# Substitutions in a helical minibinder against a streptococcal transposase

The target was a transposase from Streptococcus, possibly a single domain of the full protein. The binding site was a helical surface bearing methionine, leucine and tyrosine side chains alongside several lysines and arginines. All structures and outcomes described here were computed, and none was measured experimentally.

Target sequence: MNSPITSIPGIGSRLGAIILAEIKTIHNFKNPNQLQAFAGLDPAIYQSGQMDNTGHMVKRGSSYLRYALIQAAKLISMYSPHFKAYLRLKISQGKHYNVAVTLVAKKLIRIIYHLLKNNQTFDEAKLR

Starting binder, 64 residues: MYTAEEKAEIRLRALDALDKAKERGDERAIRLLREAAEAIEDSSGEDRSKYLRLRMRLADEVLR

In silico complex, binder last:
Amino acid sequence: MNSPITSIPGIGSRLGAIILAEIKTIHNFKNPNQLQAFAGLDPAIYQSGQMDNTGHMVKRGSSYLRYALIQAAKLISMYSPHFKAYLRLKISQGKHYNVAVTLVAKKLIRIIYHLLKNNQTFDEAKLR
Amino acid sequence: MYTAEEKAEIRLRALDALDKAKERGDERAIRLLREAAEAIEDSSGEDRSKYLRLRMRLADEVLR
Repeated sequence: MNSPITSIPGIGSRLGAIILAEIKTIHNFKNPNQLQAFAGLDPAIYQSGQMDNTGHMVKRGSSYLRYALIQAAKLISMYSPHFKAYLRLKISQGKHYNVAVTLVAKKLIRIIYHLLKNNQTFDEAKLR
Repeated sequence: MYTAEEKAEIRLRALDALDKAKERGDERAIRLLREAAEAIEDSSGEDRSKYLRLRMRLADEVLR
């Protein structure tokens, strides 16, 4: 695996391969919000309640991306002081662990967008 | 088998253990805590339960 996103601590070859396969090319996405929505990390999408388009019983492809991002979010908290602090902040605000992890995943996919778009490696010192 | 709440508690306790290991410069404990986290997220079923128990024991030892 030779992608910028495997420089992110917690994203190895397995999770990286899933993420890249679901994205295909970062140029499919106009901005980070579109990628976040595609990953199912926008509450409005998961609350839609409507059937998938014409297929009715069709499984959504973005669920694989969401799954991989949730797993990566759990792992990055063990490596990145910034993400650990962010997760703990959300817990201290009363969020359930699973909600806090989803919020970490939302922050993470936006970073993934930036790294893929600009072909840059992860840099802990640049996190805000 | 762990409930969702027990799994969350194990993960949060492991973060506390990581903080203590970093505070005292215990590089071996840091490595083991991170490896256990990787094993849990790469596993499923009965193997995941084994790794969760290992992570909990490791965290308890560090937090002793």

In the starting model, binder helix 1 lay against target K74, S77, M78, K84, R88 and Y97, while helix 2 met target R14, Q71, K74, L75, M78 and Y79. Each variant carried one binder substitution and was compared with the running best, initially the starting design.

## Helix 2 and the flanking helix 3

R48Q replaced a helix 3 arginine that only grazed target Y67. It was predicted to be deleterious. The variant could not be placed reliably on the target, a result that so marginal a contact did not explain.

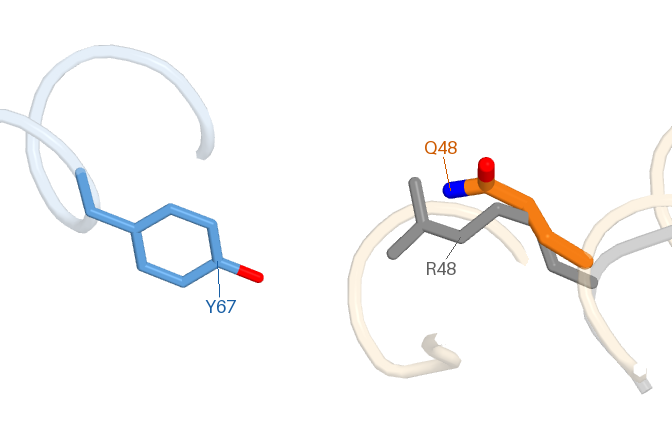
R48Q overlaid on the earlier pose near target Y67, with the old side chain gray, the new one orange and target residues blue. Throughout, dashed lines are the polar contacts of just the one model drawn; the text goes by what most predictions agree on, which may be fewer bonds.

D42A removed the helix 2 aspartate that formed a salt bridge with target R14. A predicted loss followed, and the binding geometry became uncertain. Alanine cannot pair with arginine, which may have mattered in the starting design.

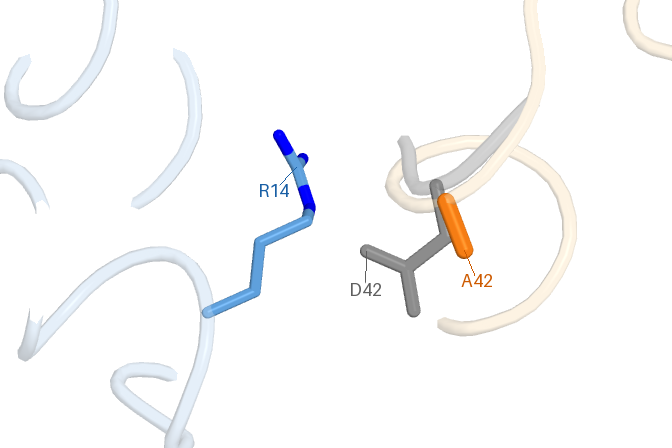
D42A overlaid on the earlier pose, with target R14.

A36V enlarged a helix 2 residue that had no persistent target contact. This was predicted to impair binding, and no dependable pose emerged. The contacts offered no reason, although valine generally suits helices less well than alanine.

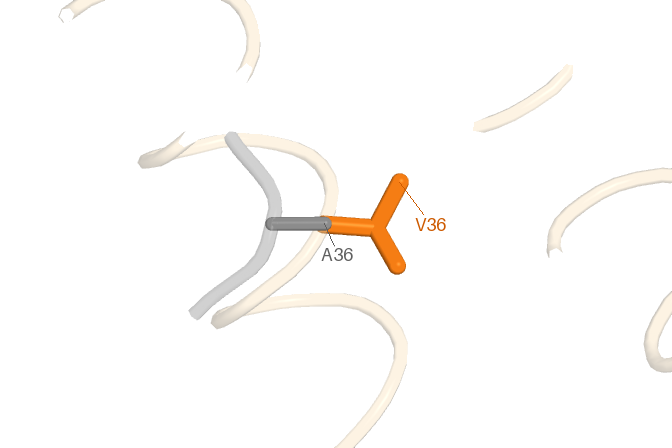
A36V overlaid on the earlier pose, with no target residue close enough to draw.

R34K exchanged the helix 2 arginine that hydrogen-bonded to the backbone of target M78 and rested against Y79. The result was a predicted loss, with the complex poorly defined. Lysine kept the charge, so arginine's longer reach and flat, hydrogen-bonding guanidinium group may have counted.

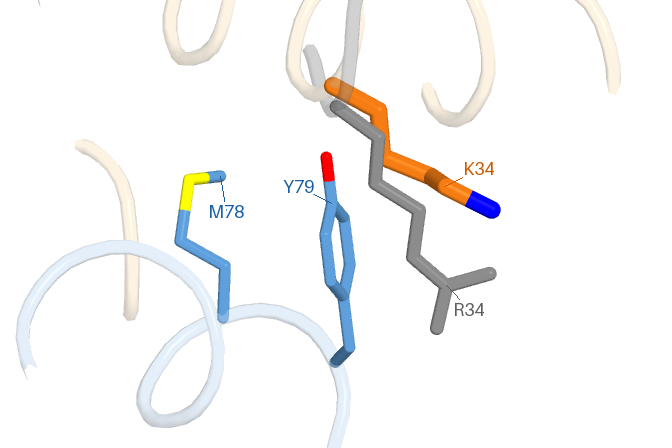
R34K with target M78 and Y79.

E61R reversed a charge on helix 3, at a position with no lasting target contact. It was predicted to be beneficial and became the running best. R61 also stayed clear of the target, so direct contacts did not account for the gain.

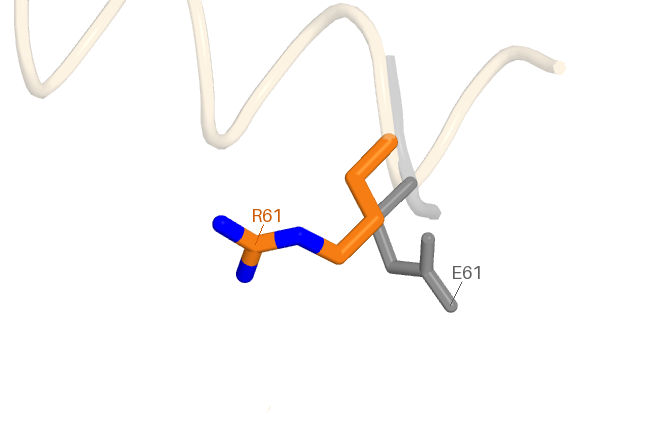
E61R, with no target residue near enough to show.

## The Y97 contact and the surroundings of M78

A8G removed the helix 1 methyl group that sat against target Y97. The predicted loss was large, and the binder's placement became unreliable. Glycine probably both gave up a snug contact with the ring and made the helix more flexible.

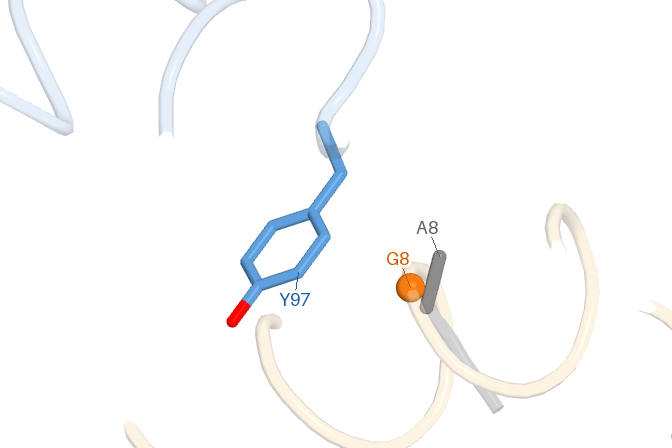
A8G with target Y97.

R55F put an aromatic ring on helix 3, where arginine had brushed target M78. It was predicted to be strongly deleterious. No trustworthy pose was obtained, leaving the cause open, though the rigid ring may have fitted poorly there.

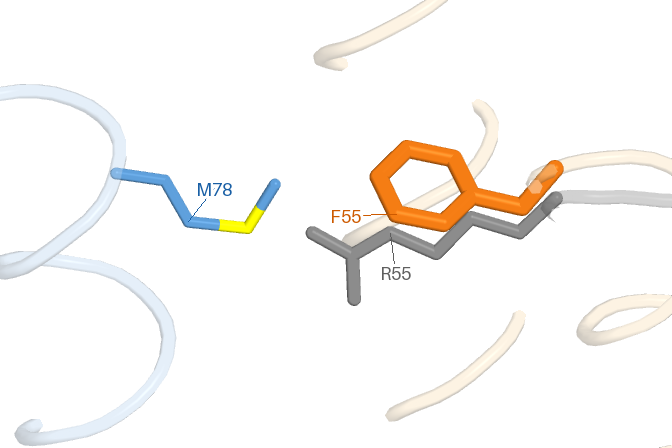
R55F with target M78.

R48Q was tested on the E61R background, where R48 lightly touched target Y67 and Q71. Binding was predicted to be severely impaired, and the pose was again unresolved. The arginine evidently mattered more than its faint contacts suggested, perhaps through its charge or its role within the binder.

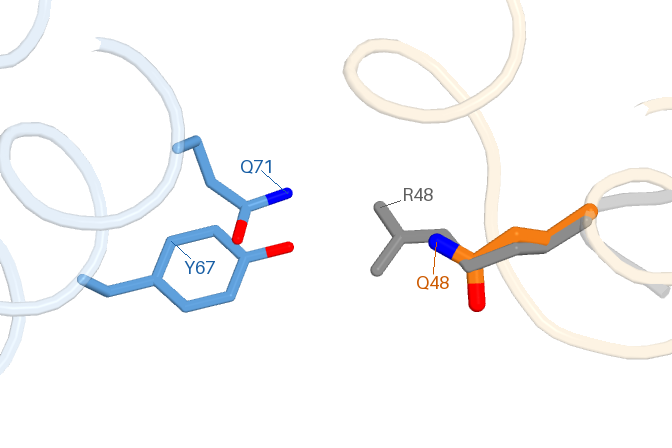
R48Q overlaid on the earlier pose, with target Y67 and Q71.

R34K was also repeated on this background, where R34 lay against target M78 and Y79 and hydrogen-bonded to the M78 backbone. It gave a large predicted loss and no well-defined complex. This strengthened the inference that positive charge alone was insufficient here.

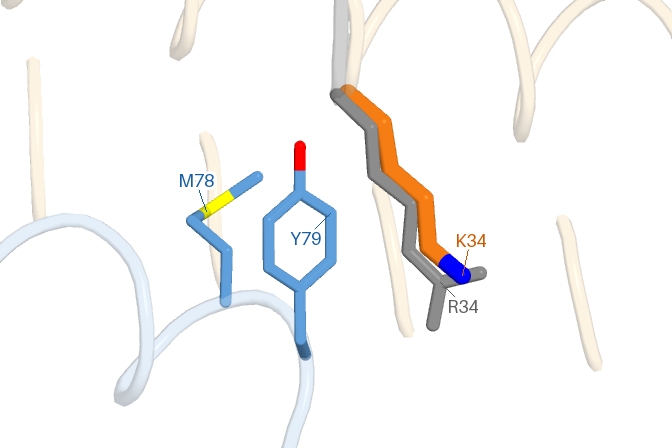
R34K in the E61R background, with target M78 and Y79.

R55L replaced the arginine at the fringe of target M78 with an aliphatic side chain. The predicted gain was large, and E61R+R55L became the running best. L55 made no sustained target contact, while binder E41 shifted its packing from target K74 to Q71. The benefit was probably indirect: leucine may have settled the binder's helices better than either charged arginine or bulkier phenylalanine.

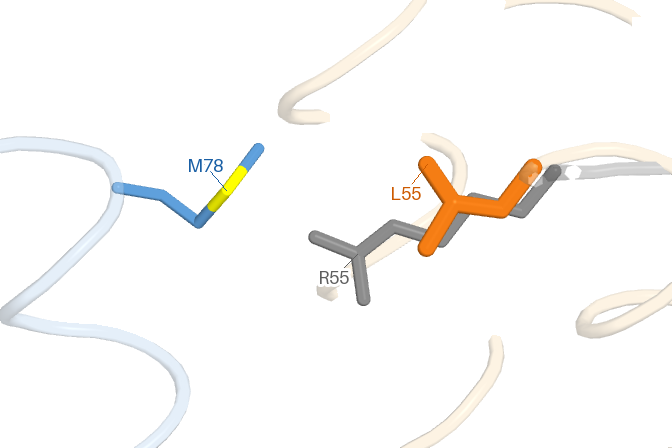
R55L with target M78.

L18E introduced a carboxylate on helix 1, where leucine had rested on target M78. It was predicted to be highly deleterious. E18 formed a salt bridge with target K84 but no longer packed against M78. Binder L15 also lost target S77, binder R34 lost its backbone hydrogen bond, and binder R11 moved away from the like-charged target K74. The new ion pair apparently could not replace the nonpolar cover over the methionine.

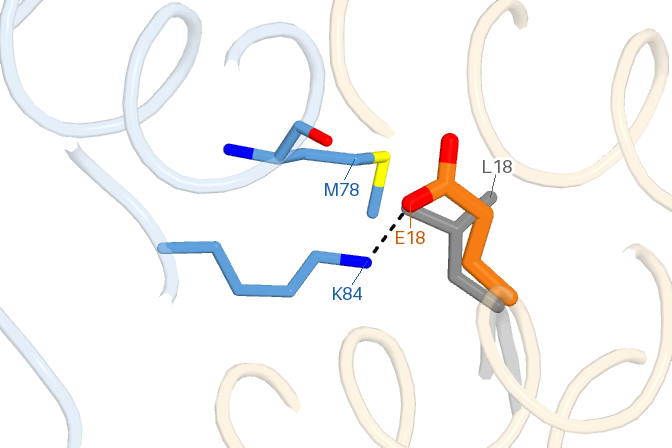
L18E with target M78 and K84.

L32R placed a charge on helix 2 at a position without regular target contact. It was predicted to improve binding, making E61R+R55L+L32R the running best. R32 did not engage the target either, and the interface contacts left the gain unexplained.

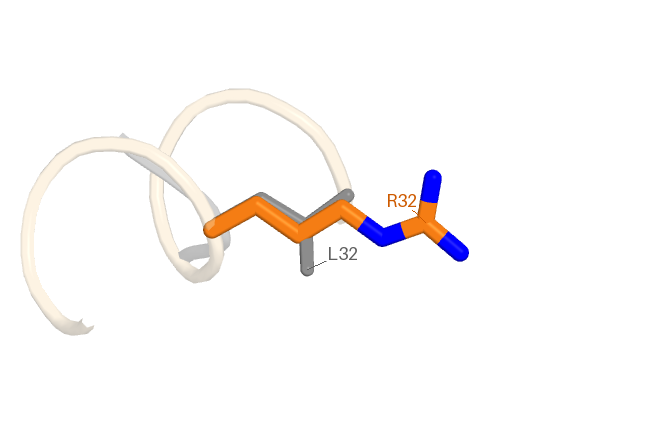
L32R, with no target residue within drawing range.

L15V shortened the helix 1 leucine that nestled against target S77, M78 and K84 and had a backbone hydrogen bond with R88. A large predicted loss resulted. V15 retained only M78 and K84, and binder R34 lost both its packing and its hydrogen bond with M78. Binder L18 and K22 gained contacts with target Y79, K22 left the vicinity of target K84, and binder D19 packed against that lysine. The shorter, branched valine seemed to let the binder slip into a less favorable position.

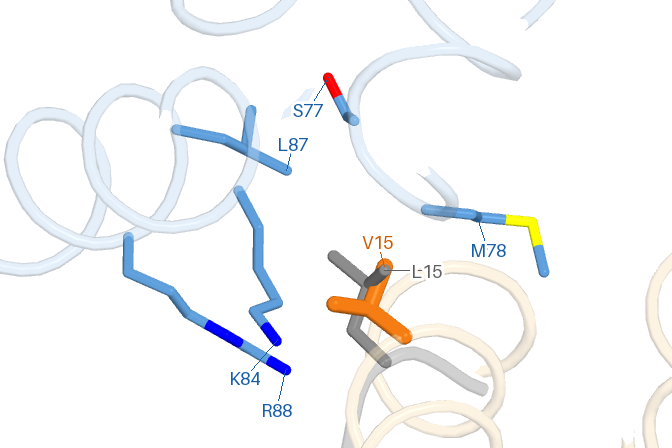
L15V with target S77, M78, K84, L87 and R88.

## Helix 2 from Y79 to R14, and neighboring position 55

R34H substituted an imidazole for the arginine that lay on target M78 and Y79 and bonded to the M78 backbone. It was predicted to impair binding substantially. H34 preserved all of these contacts, but binder L15 lost target S77 and binder E41 lost its hydrogen bonds with target Q71. The shorter side chain may have maintained its local contacts at the expense of the fit elsewhere.

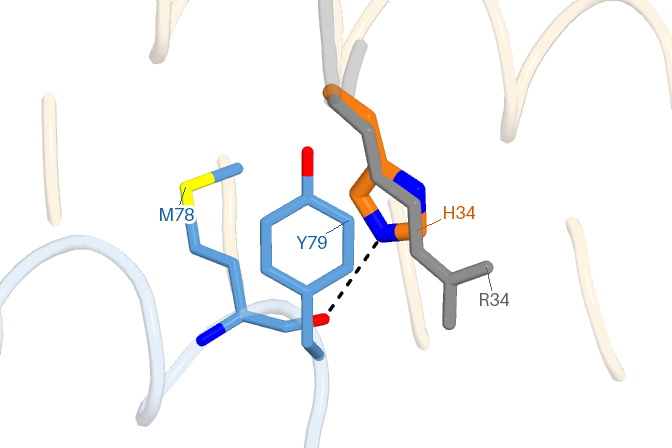
R34H with target M78 and Y79.

E41K reversed the charge of a helix 2 glutamate that packed against target Q71 and L75, hydrogen-bonded to Q71, and had backbone hydrogen bonds with R14 and Q71. The predicted loss was severe, with no reliable placement of the binder. Lysine could not accept hydrogen bonds as the carboxylate could, and was probably repelled by target R14 and K74.

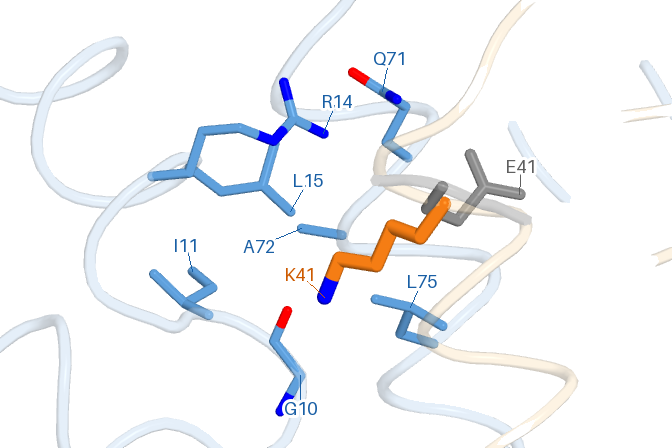
E41K overlaid on the earlier pose, with target residues including R14, Q71 and L75.

D42A was tested on E61R+R55L+L32R, where D42 still formed its salt bridge with target R14. This time it was predicted to be beneficial and joined the running best. A42 only skimmed R14, while binder E41 regained packing against target K74 and gave up its hydrogen bonds with Q71. The salt bridge thus appeared dispensable once the earlier substitutions were present, although the contacts did not show why the outcome reversed.

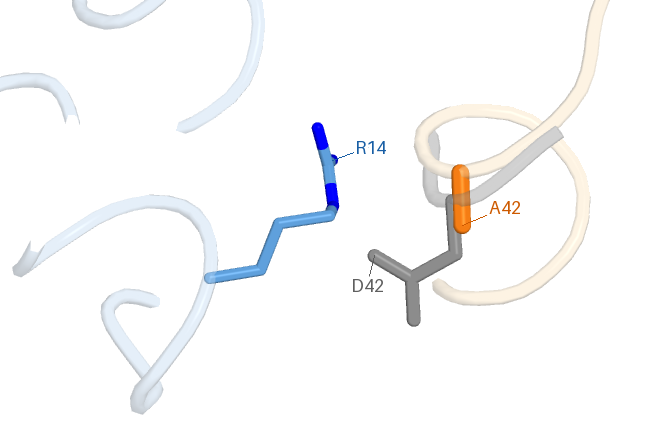
D42A in the E61R+R55L+L32R background, with target R14.

L55F enlarged the helix 3 leucine, which had no stable contact with the target. It was predicted to be markedly deleterious. F55 reached target M78 and binder E5 gained a hydrogen bond with target H96, but binder L15 lost target S77. As with R55F, the ring may have been too bulky, disturbing the fit despite the added contacts.

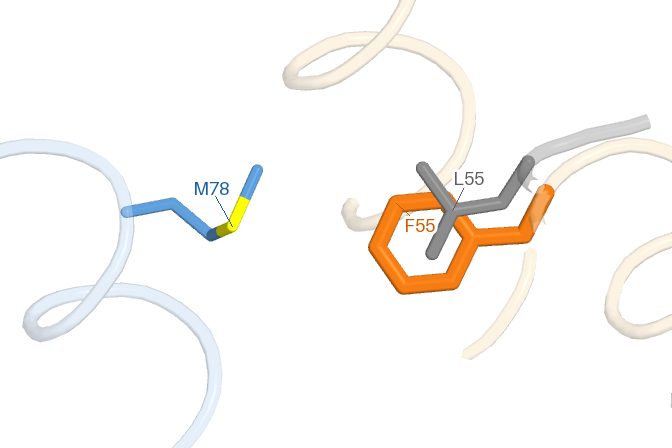
L55F with target M78.

R34M put an uncharged side chain in place of the arginine that covered target M78 and Y79 and bonded to the M78 backbone. It produced a large predicted loss. M34 kept the packing but not the hydrogen bond, and binder L15 lost target S77. New contacts from binder E5 to target H96 and from binder E38 to target Y79 did not compensate. Taken with lysine and histidine, this suggested that the position needed arginine's combination of reach, charge and hydrogen bonding.

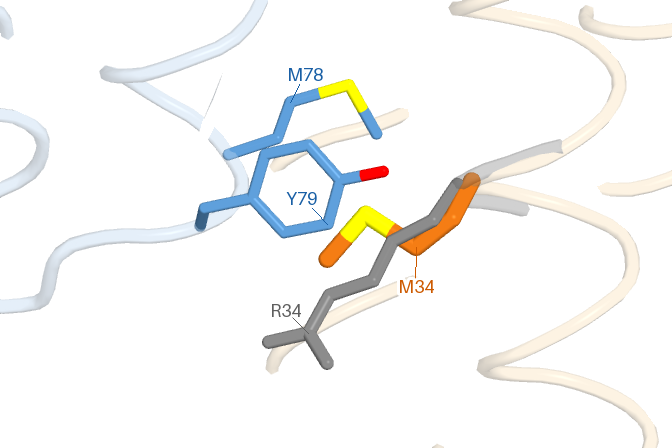
R34M with target M78 and Y79.

## The final interface

The best design overall was E61R+R55L+L32R+D42A. It showed a large predicted gain over the start, and its interface was modelled with confidence. None of the substituted residues ended up in firm contact with the target.

Final binder: MYTAEEKAEIRLRALDALDKAKERGDERAIRRLREAAEAIEASSGEDRSKYLRLLMRLADRVLR

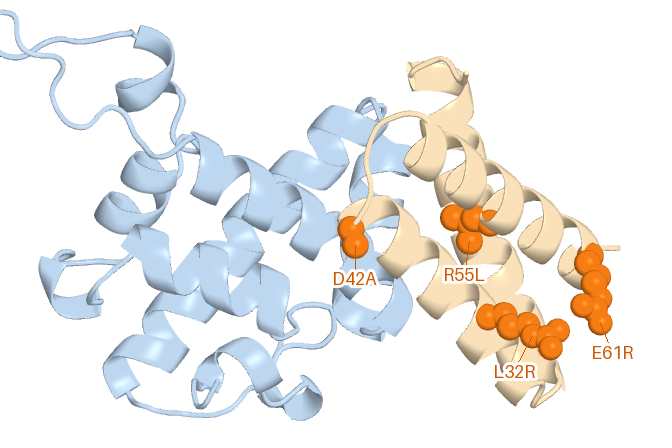
The final complex, with the target pale blue, the binder pale orange and side chains that differ from the start as orange spheres.

The predictions favored nonpolar cover over target M78, supplied by binder L15, L18 and A37, with leucine preferred to valine at 15 and to glutamate at 18. Target Y97 was met by binder A8, R11 and L12, and alanine was strongly preferred to glycine at 8. Binder D16 and D19 paired with target R88, and D19 also with K84, although neither aspartate was varied.

On helix 2, the predictions favored arginine at 34, lying over target M78 and Y79 and bonding to the M78 backbone. Glutamate was preferred to lysine at 41, beside target R14, Q71, K74 and L75, while the untested binder E38 bridged target L75 and Y79. Around the interface, the favored binder residues were leucine at 55, arginine at 32, 48 and 61, and alanine at 36. Alanine at 42 was favored only in the later background.

The predictions argued against an aromatic ring at 55, any of the tested replacements for R34, and trading nonpolar packing on target M78 for a salt bridge. Added contacts alone were a poor guide to predicted binding.